# Residue replacements in a nanobody against CutA

The nanobody covers a surface of the divalent-cation tolerance protein CutA where a helix ends in a loop, flanked by charged strand residues and the start of another helix. The structures described here are computed, and every statement about binding is inferred from them without any measurement.

Target sequence: MAYITIYSTYPNIKDAKKIATILLDKHLIACANFFPIESMYHRKGKTETAKEIVALYKTQKKHRKTIQKEIIQYHSYEIPCIIKLDMEANPSYQERITKETI

Starting nanobody: QVQLQESGGGLVQAGDSLRLSCAASGRTFSRLVMGWFRQAPGKEREFVAGINWNGVSTHYADFVKGRFTISRDNVKNTVYLQMNSLKPEDTAVYYCAAGSVRSIYDISTEVDYWGQGTQVTVSS

Numbering is sequential along each chain and follows no antibody scheme. Initially, the binder's CDR2 lies along target residues Gln73 to Glu78, while CDR3 reaches from target Asp15 across Tyr77 to Arg43 and Lys44. Each variant is made from, and compared with, the best design so far, called the template.

## Y105N

Y105N in CDR3 decreases predicted affinity. Binder Tyr105 rests against target Pro11 and Asp15 and hydrogen-bonds to the latter. The variant cannot be placed reliably, perhaps because asparagine lacks the ring's reach and packing surface.

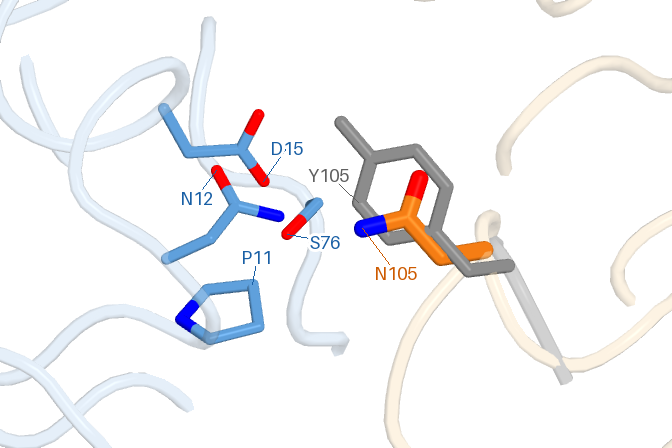
Y105N near target Pro11, Asn12, Asp15 and Ser76, with the old side chain gray, the new one orange and target residues blue. Only one of the repeated predictions is pictured each time, with dashes for its possible hydrogen bonds; only those that persist from model to model count as bonds in the text.

## E110K

The predicted effect of E110K in CDR3 is negative. Binder Glu110 forms salt bridges with target Arg43 and Lys44. Lysine probably turns that attraction into repulsion, and no dependable binding mode emerges.

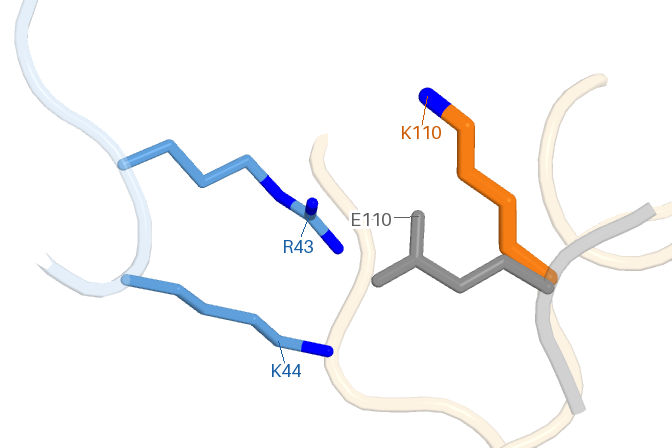
E110K beside target Arg43 and Lys44.

## N52K

With N52K in CDR2, predicted affinity increases. Binder Asn52 only grazes target His75, whereas lysine hydrogen-bonds to the backbone of target Ile72, His75 and Tyr77 and lies against Ser76, Tyr77 and Glu78. Its long, positively charged side chain plausibly suits the carbonyl oxygens exposed where the helix ends.

Nearby, binder Val33 gains packing against target Glu78, and binder Ser57 bonds to the target His75 backbone. Binder Trp53 trades its packing against target Tyr77 and Glu78 for a hydrogen bond from its own backbone to Glu78. This variant becomes the template.

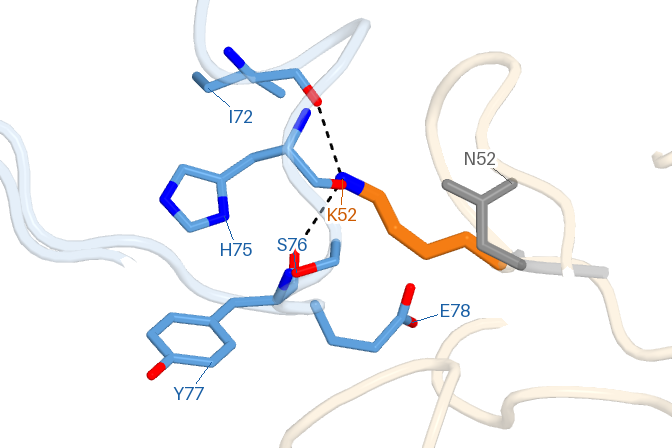
N52K among target Ile72 and His75 to Glu78.

## W53P and N54S

Together, W53P and N54S have a strongly negative predicted effect. The backbone of binder Trp53 bonds to target Glu78, while binder Asn54 makes only glancing contact. The variant has no credible placement. Proline's missing amide hydrogen could be responsible, but the two replacements are not separated.

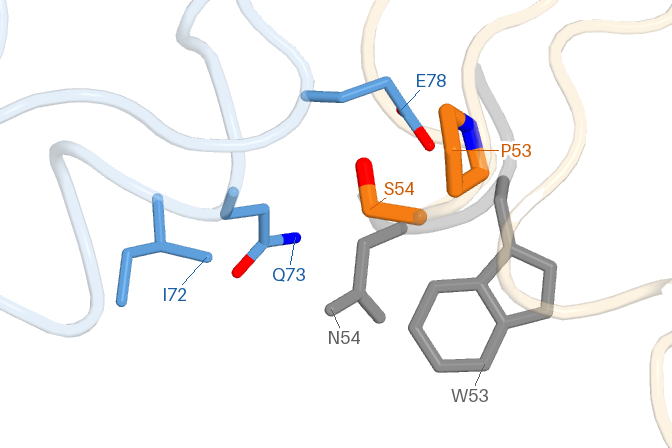
W53P and N54S overlaid on the template's pose, near target Ile72, Gln73 and Glu78.

## R102Y and S103F

R102Y with S103F in CDR3 sharply decreases predicted affinity. Binder Arg102 forms a salt bridge with target Glu52, hydrogen-bonds to Tyr41, packs against Tyr41 and Tyr77, and pairs backbones with Glu78. Binder Ser103 also touches target Tyr77. The aromatic pair removes a charge and adds bulk, either of which might explain why the modelled complex becomes uncertain.

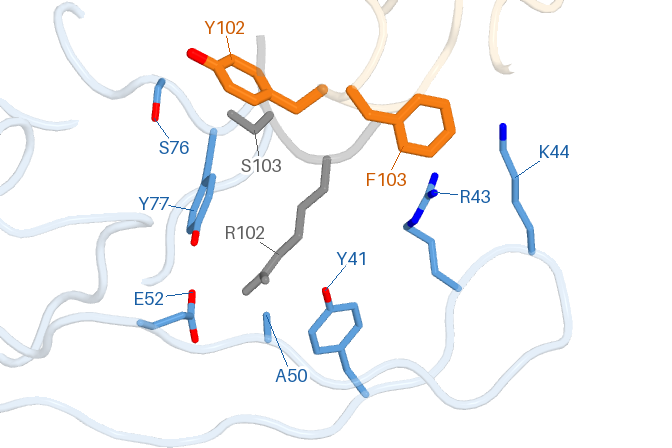
R102Y and S103F overlaid on the template's pose, near target Tyr41, Glu52 and Tyr77.

## S103P

S103P has a large negative predicted effect. Binder Ser103 sits against target Tyr77, between binder residues that pair with the target's backbone. Proline may distort this stretch, and the variant finds no reliable pose.

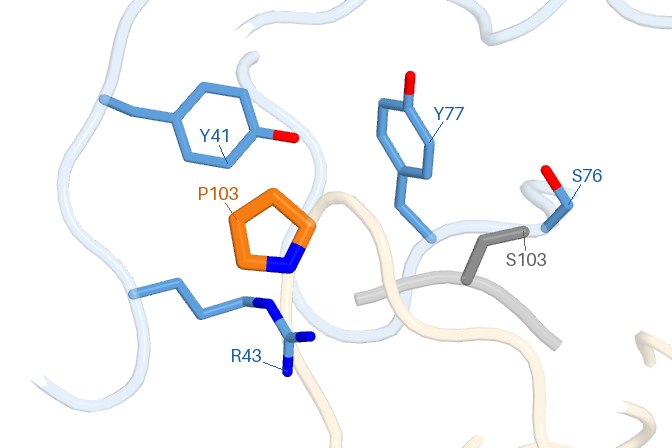
S103P overlaid on the template's pose, near target Tyr41, Arg43, Ser76 and Tyr77.

## N54G and G55R

For N54G with G55R, predicted affinity decreases greatly. Binder Asn54 only brushes target Ile72, Gln73 and Glu78, and binder Gly55 scarcely meets Gln73. These contacts do not explain why the variant cannot be placed, although an altered CDR2 turn might.

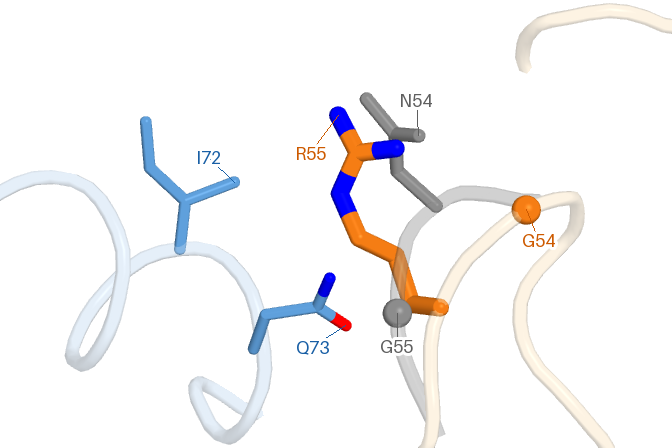
N54G and G55R near target Ile72 and Gln73.

## W53R

The predicted effect of W53R is strongly negative. Binder Trp53 bonds through its backbone to target Glu78, and the variant yields no trustworthy complex. Arginine could in principle keep that bond and complement the charge, so the contacts leave this result unexplained.

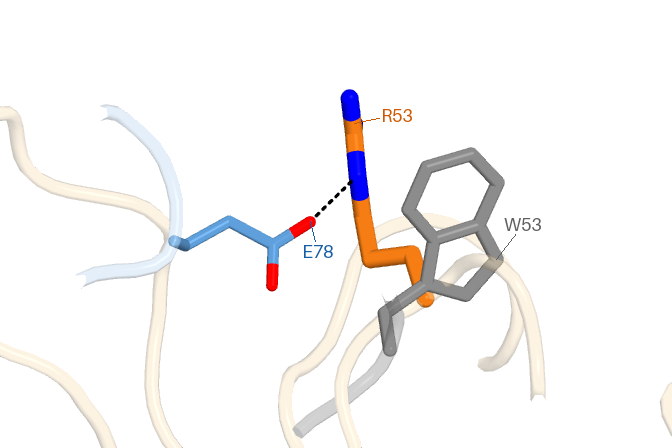
W53R beside target Glu78.

## D112F

D112F in CDR3 decreases predicted affinity steeply. Binder Asp112 forms a salt bridge with target Lys44, which phenylalanine cannot supply. The pose becomes uncertain, suggesting that this basic patch needs acidic partners.

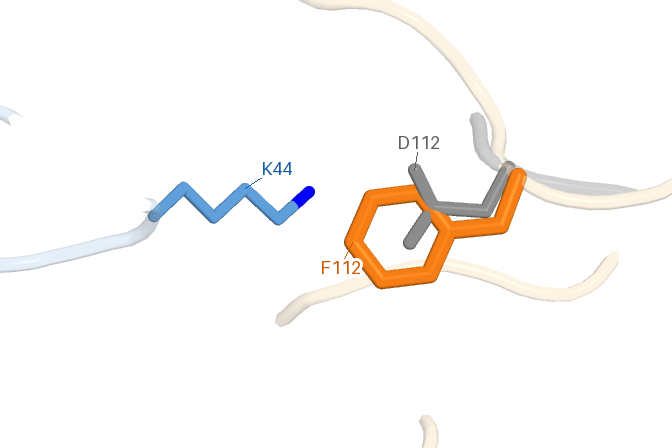
D112F overlaid on the template's pose, beside target Lys44.

## S103T and Y105R

Combining S103T and Y105R has a negative predicted effect. Binder Thr103 keeps the packing against target Tyr77 and adds hydrogen bonds to the backbone and side chain of target Ser76. Binder Arg105 forms a salt bridge with target Asp15 but gives up tyrosine's packing against Pro11, Asp15 and Ser76. Binder Val33 also loses its packing against target Glu78. The lost packing may outweigh the new polar contacts.

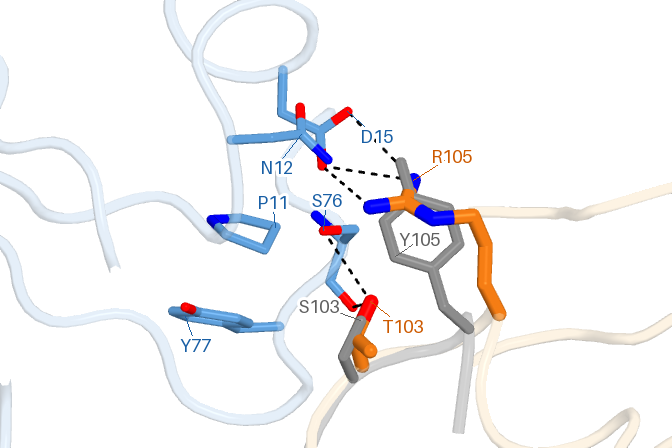
S103T and Y105R near target Pro11, Asp15, Ser76 and Tyr77.

## K52M and S103Y

When K52M accompanies S103Y, predicted affinity decreases sharply. Methionine cannot reproduce the hydrogen bonds from binder Lys52 to the target backbone, and tyrosine may crowd the place of binder Ser103 beside target Tyr77. No reliable pose is available to distinguish these possibilities.

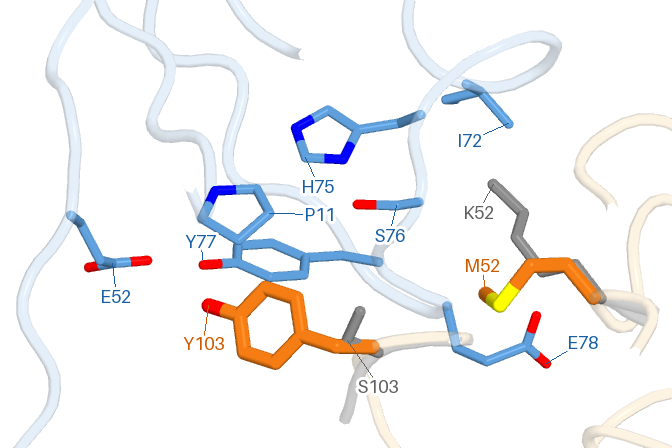
K52M and S103Y overlaid on the template's pose, near target Ile72 and His75 to Glu78.

## S57Y and Y105W

S57Y plus Y105W has a strongly negative predicted effect. Binder Ser57 bonds to the backbone of target Tyr74 and His75, and binder Tyr105 bonds to target Asp15. Both replacements add bulk and may fit poorly, but the variant's placement is too uncertain to tell.

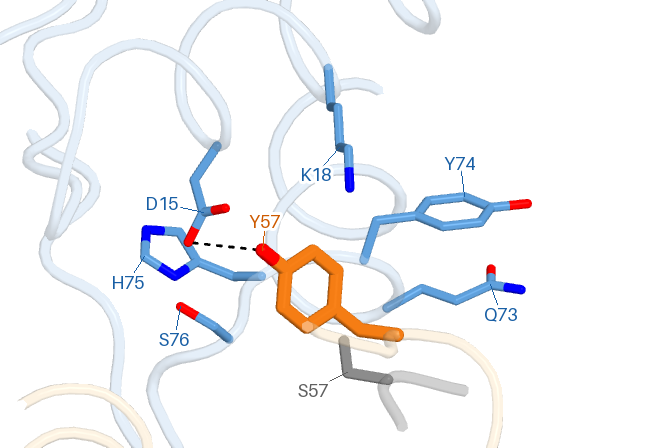
S57Y with target Gln73, Tyr74, His75 and Ser76.

## L32N

L32N in CDR1 leaves predicted affinity essentially unchanged. Leucine and asparagine alike make only marginal contact with target Glu78, consistent with a peripheral position. The template keeps Leu32.

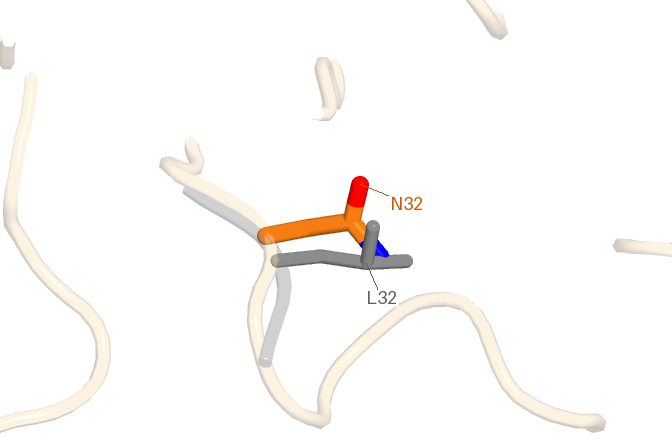
L32N, with no target residue close enough to be drawn.

## W53R and S57V

Pairing W53R with S57V increases predicted affinity. Binder Arg53 packs against target Glu78 and forms a salt bridge with it, in place of the earlier backbone hydrogen bond. Binder Val57 exchanges serine's hydrogen bonds for packing against target Tyr74, while binder Lys52 loses its packing against target Tyr77.

Because W53R alone is strongly unfavorable, valine may help CDR2 sit so that arginine can be used, although S57V is not tested alone. Both replacements enter the template.

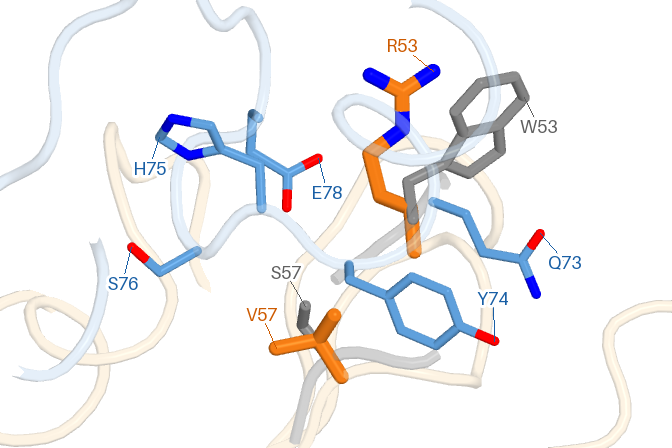
W53R and S57V near target Tyr74, His75 and Glu78.

## V33T

V33T in CDR1 has a positive predicted effect. Binder Val33 merely rests against target Glu78, whereas threonine hydrogen-bonds to it. The backbone of binder Arg53 also gains a bond to that glutamate. A hydroxyl on a similarly sized side chain probably suits the carboxylate better than a methyl group does. The replacement is carried forward.

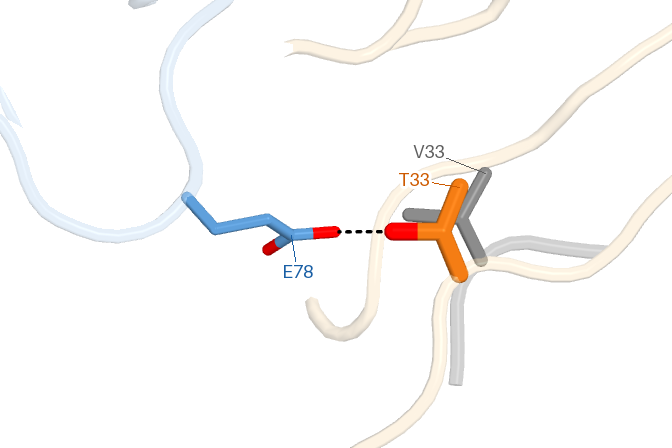
V33T beside target Glu78.

## V56S and S100D

With V56S and S100D, predicted affinity increases. Binder Val56 lies against target Gln73 and Tyr74; serine retains the Gln73 packing and hydrogen-bonds to that residue's backbone. Binder Asp100 preserves the bonds from its own backbone to target Arg43 and Lys44 and adds packing against Lys44. Its charge may suit this basic patch, although no salt bridge is modelled.

Binder Lys52 and Arg102 lose packing against target Ser76 and Arg43, respectively, and binder Asn54 loses a bond to the target Gln73 backbone. Both replacements join the template, with their separate contributions unresolved.

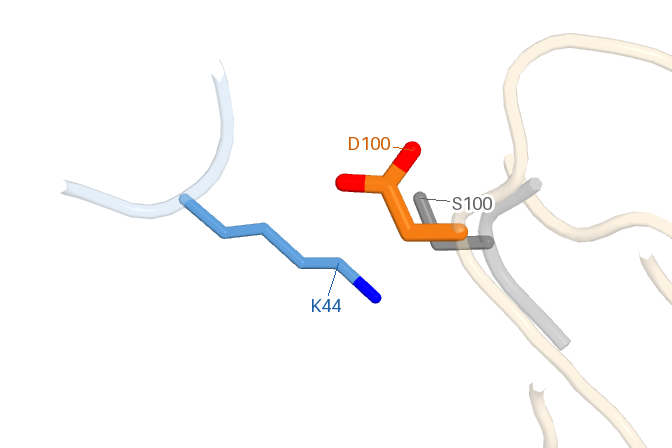
S100D beside target Lys44.

## R102I

R102I greatly decreases predicted affinity. Isoleucine can form neither the salt bridge of binder Arg102 with target Glu52 nor its hydrogen bond to target Tyr41, and no convincing complex results. This single replacement suggests that the arginine side chain is an anchor.

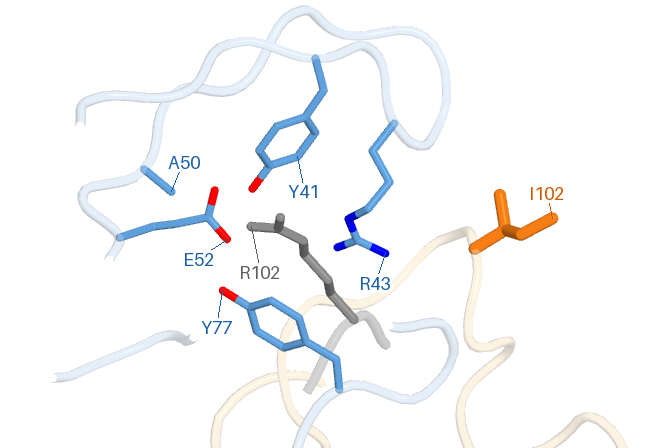
R102I overlaid on the template's pose, near target Tyr41, Glu52 and Tyr77.

## D100L and S103T

The predicted effect of D100L with S103T is strongly negative. Binder Leu100 has no stable target contact, whereas aspartate engages target Arg43 and Lys44. The pose shifts, and binder Thr103 leaves target Tyr77 to pack against Ile79 and bond through its backbone to Arg43.

Binder Lys52 gains a bond to the target Ile72 backbone, and binder Val101 meets target Glu78 and Ile79. However, binder Arg102 loses its hold on target Tyr41, and binder Ser56 its packing against target Gln73. The new contacts apparently fail to compensate, and neither replacement is kept.

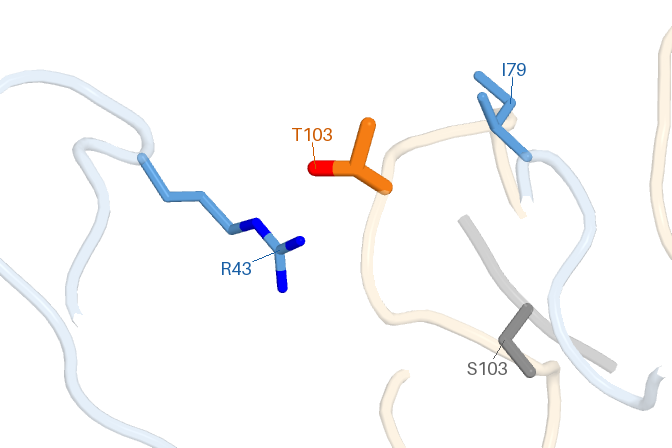
S103T near target Arg43 and Ile79, with the template overlaid on the variant's pose.

## V33T, N52K, W53R, V56S, S57V and S100D combined

The best design carries these six replacements. Its predicted affinity is far higher than that of the starting nanobody, and its interface is modelled with confidence.

Final nanobody: QVQLQESGGGLVQAGDSLRLSCAASGRTFSRLTMGWFRQAPGKEREFVAGIKRNGSVTHYADFVKGRFTISRDNVKNTVYLQMNSLKPEDTAVYYCAAGDVRSIYDISTEVDYWGQGTQVTVSS

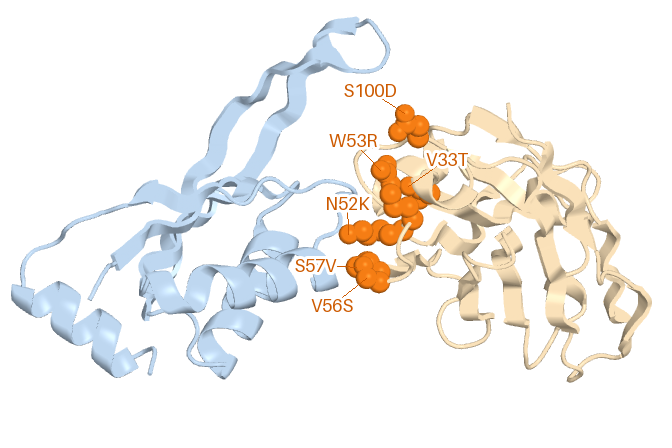
The whole final complex, with the target pale blue, the binder pale orange and side chains that differ from the start as orange spheres.

## What the predictions favor against CutA

Along the target's helix end and loop, the predictions favor a long hydrogen-bond donor, binder Lys52, that reaches the backbone, and a small hydroxyl residue, binder Thr33, for target Glu78. Binder Arg53 also serves that glutamate, but is favored only alongside the compact, nonpolar Val57. Small, polar binder Ser56 and acidic Asp100 are likewise supported as a pair.

In CDR3, they favor binder Arg102 against target Tyr41 and Glu52, a small Ser103 against target Tyr77, and Tyr105 against target Pro11 and Asp15. Binder Ile104, which is never varied, pairs backbones with target Ser76. The target's Arg43 and Lys44 call for acidic partners at binder positions 110 and 112.

The predictions argue against removing those acids, Arg102 or Tyr105 from the binder, and against proline at position 103. On the weaker evidence of paired replacements, they also disfavor aromatic bulk at binder positions 57 and 103, proline at 53, leucine at 100 and changes to the binder's Asn54 and Gly55.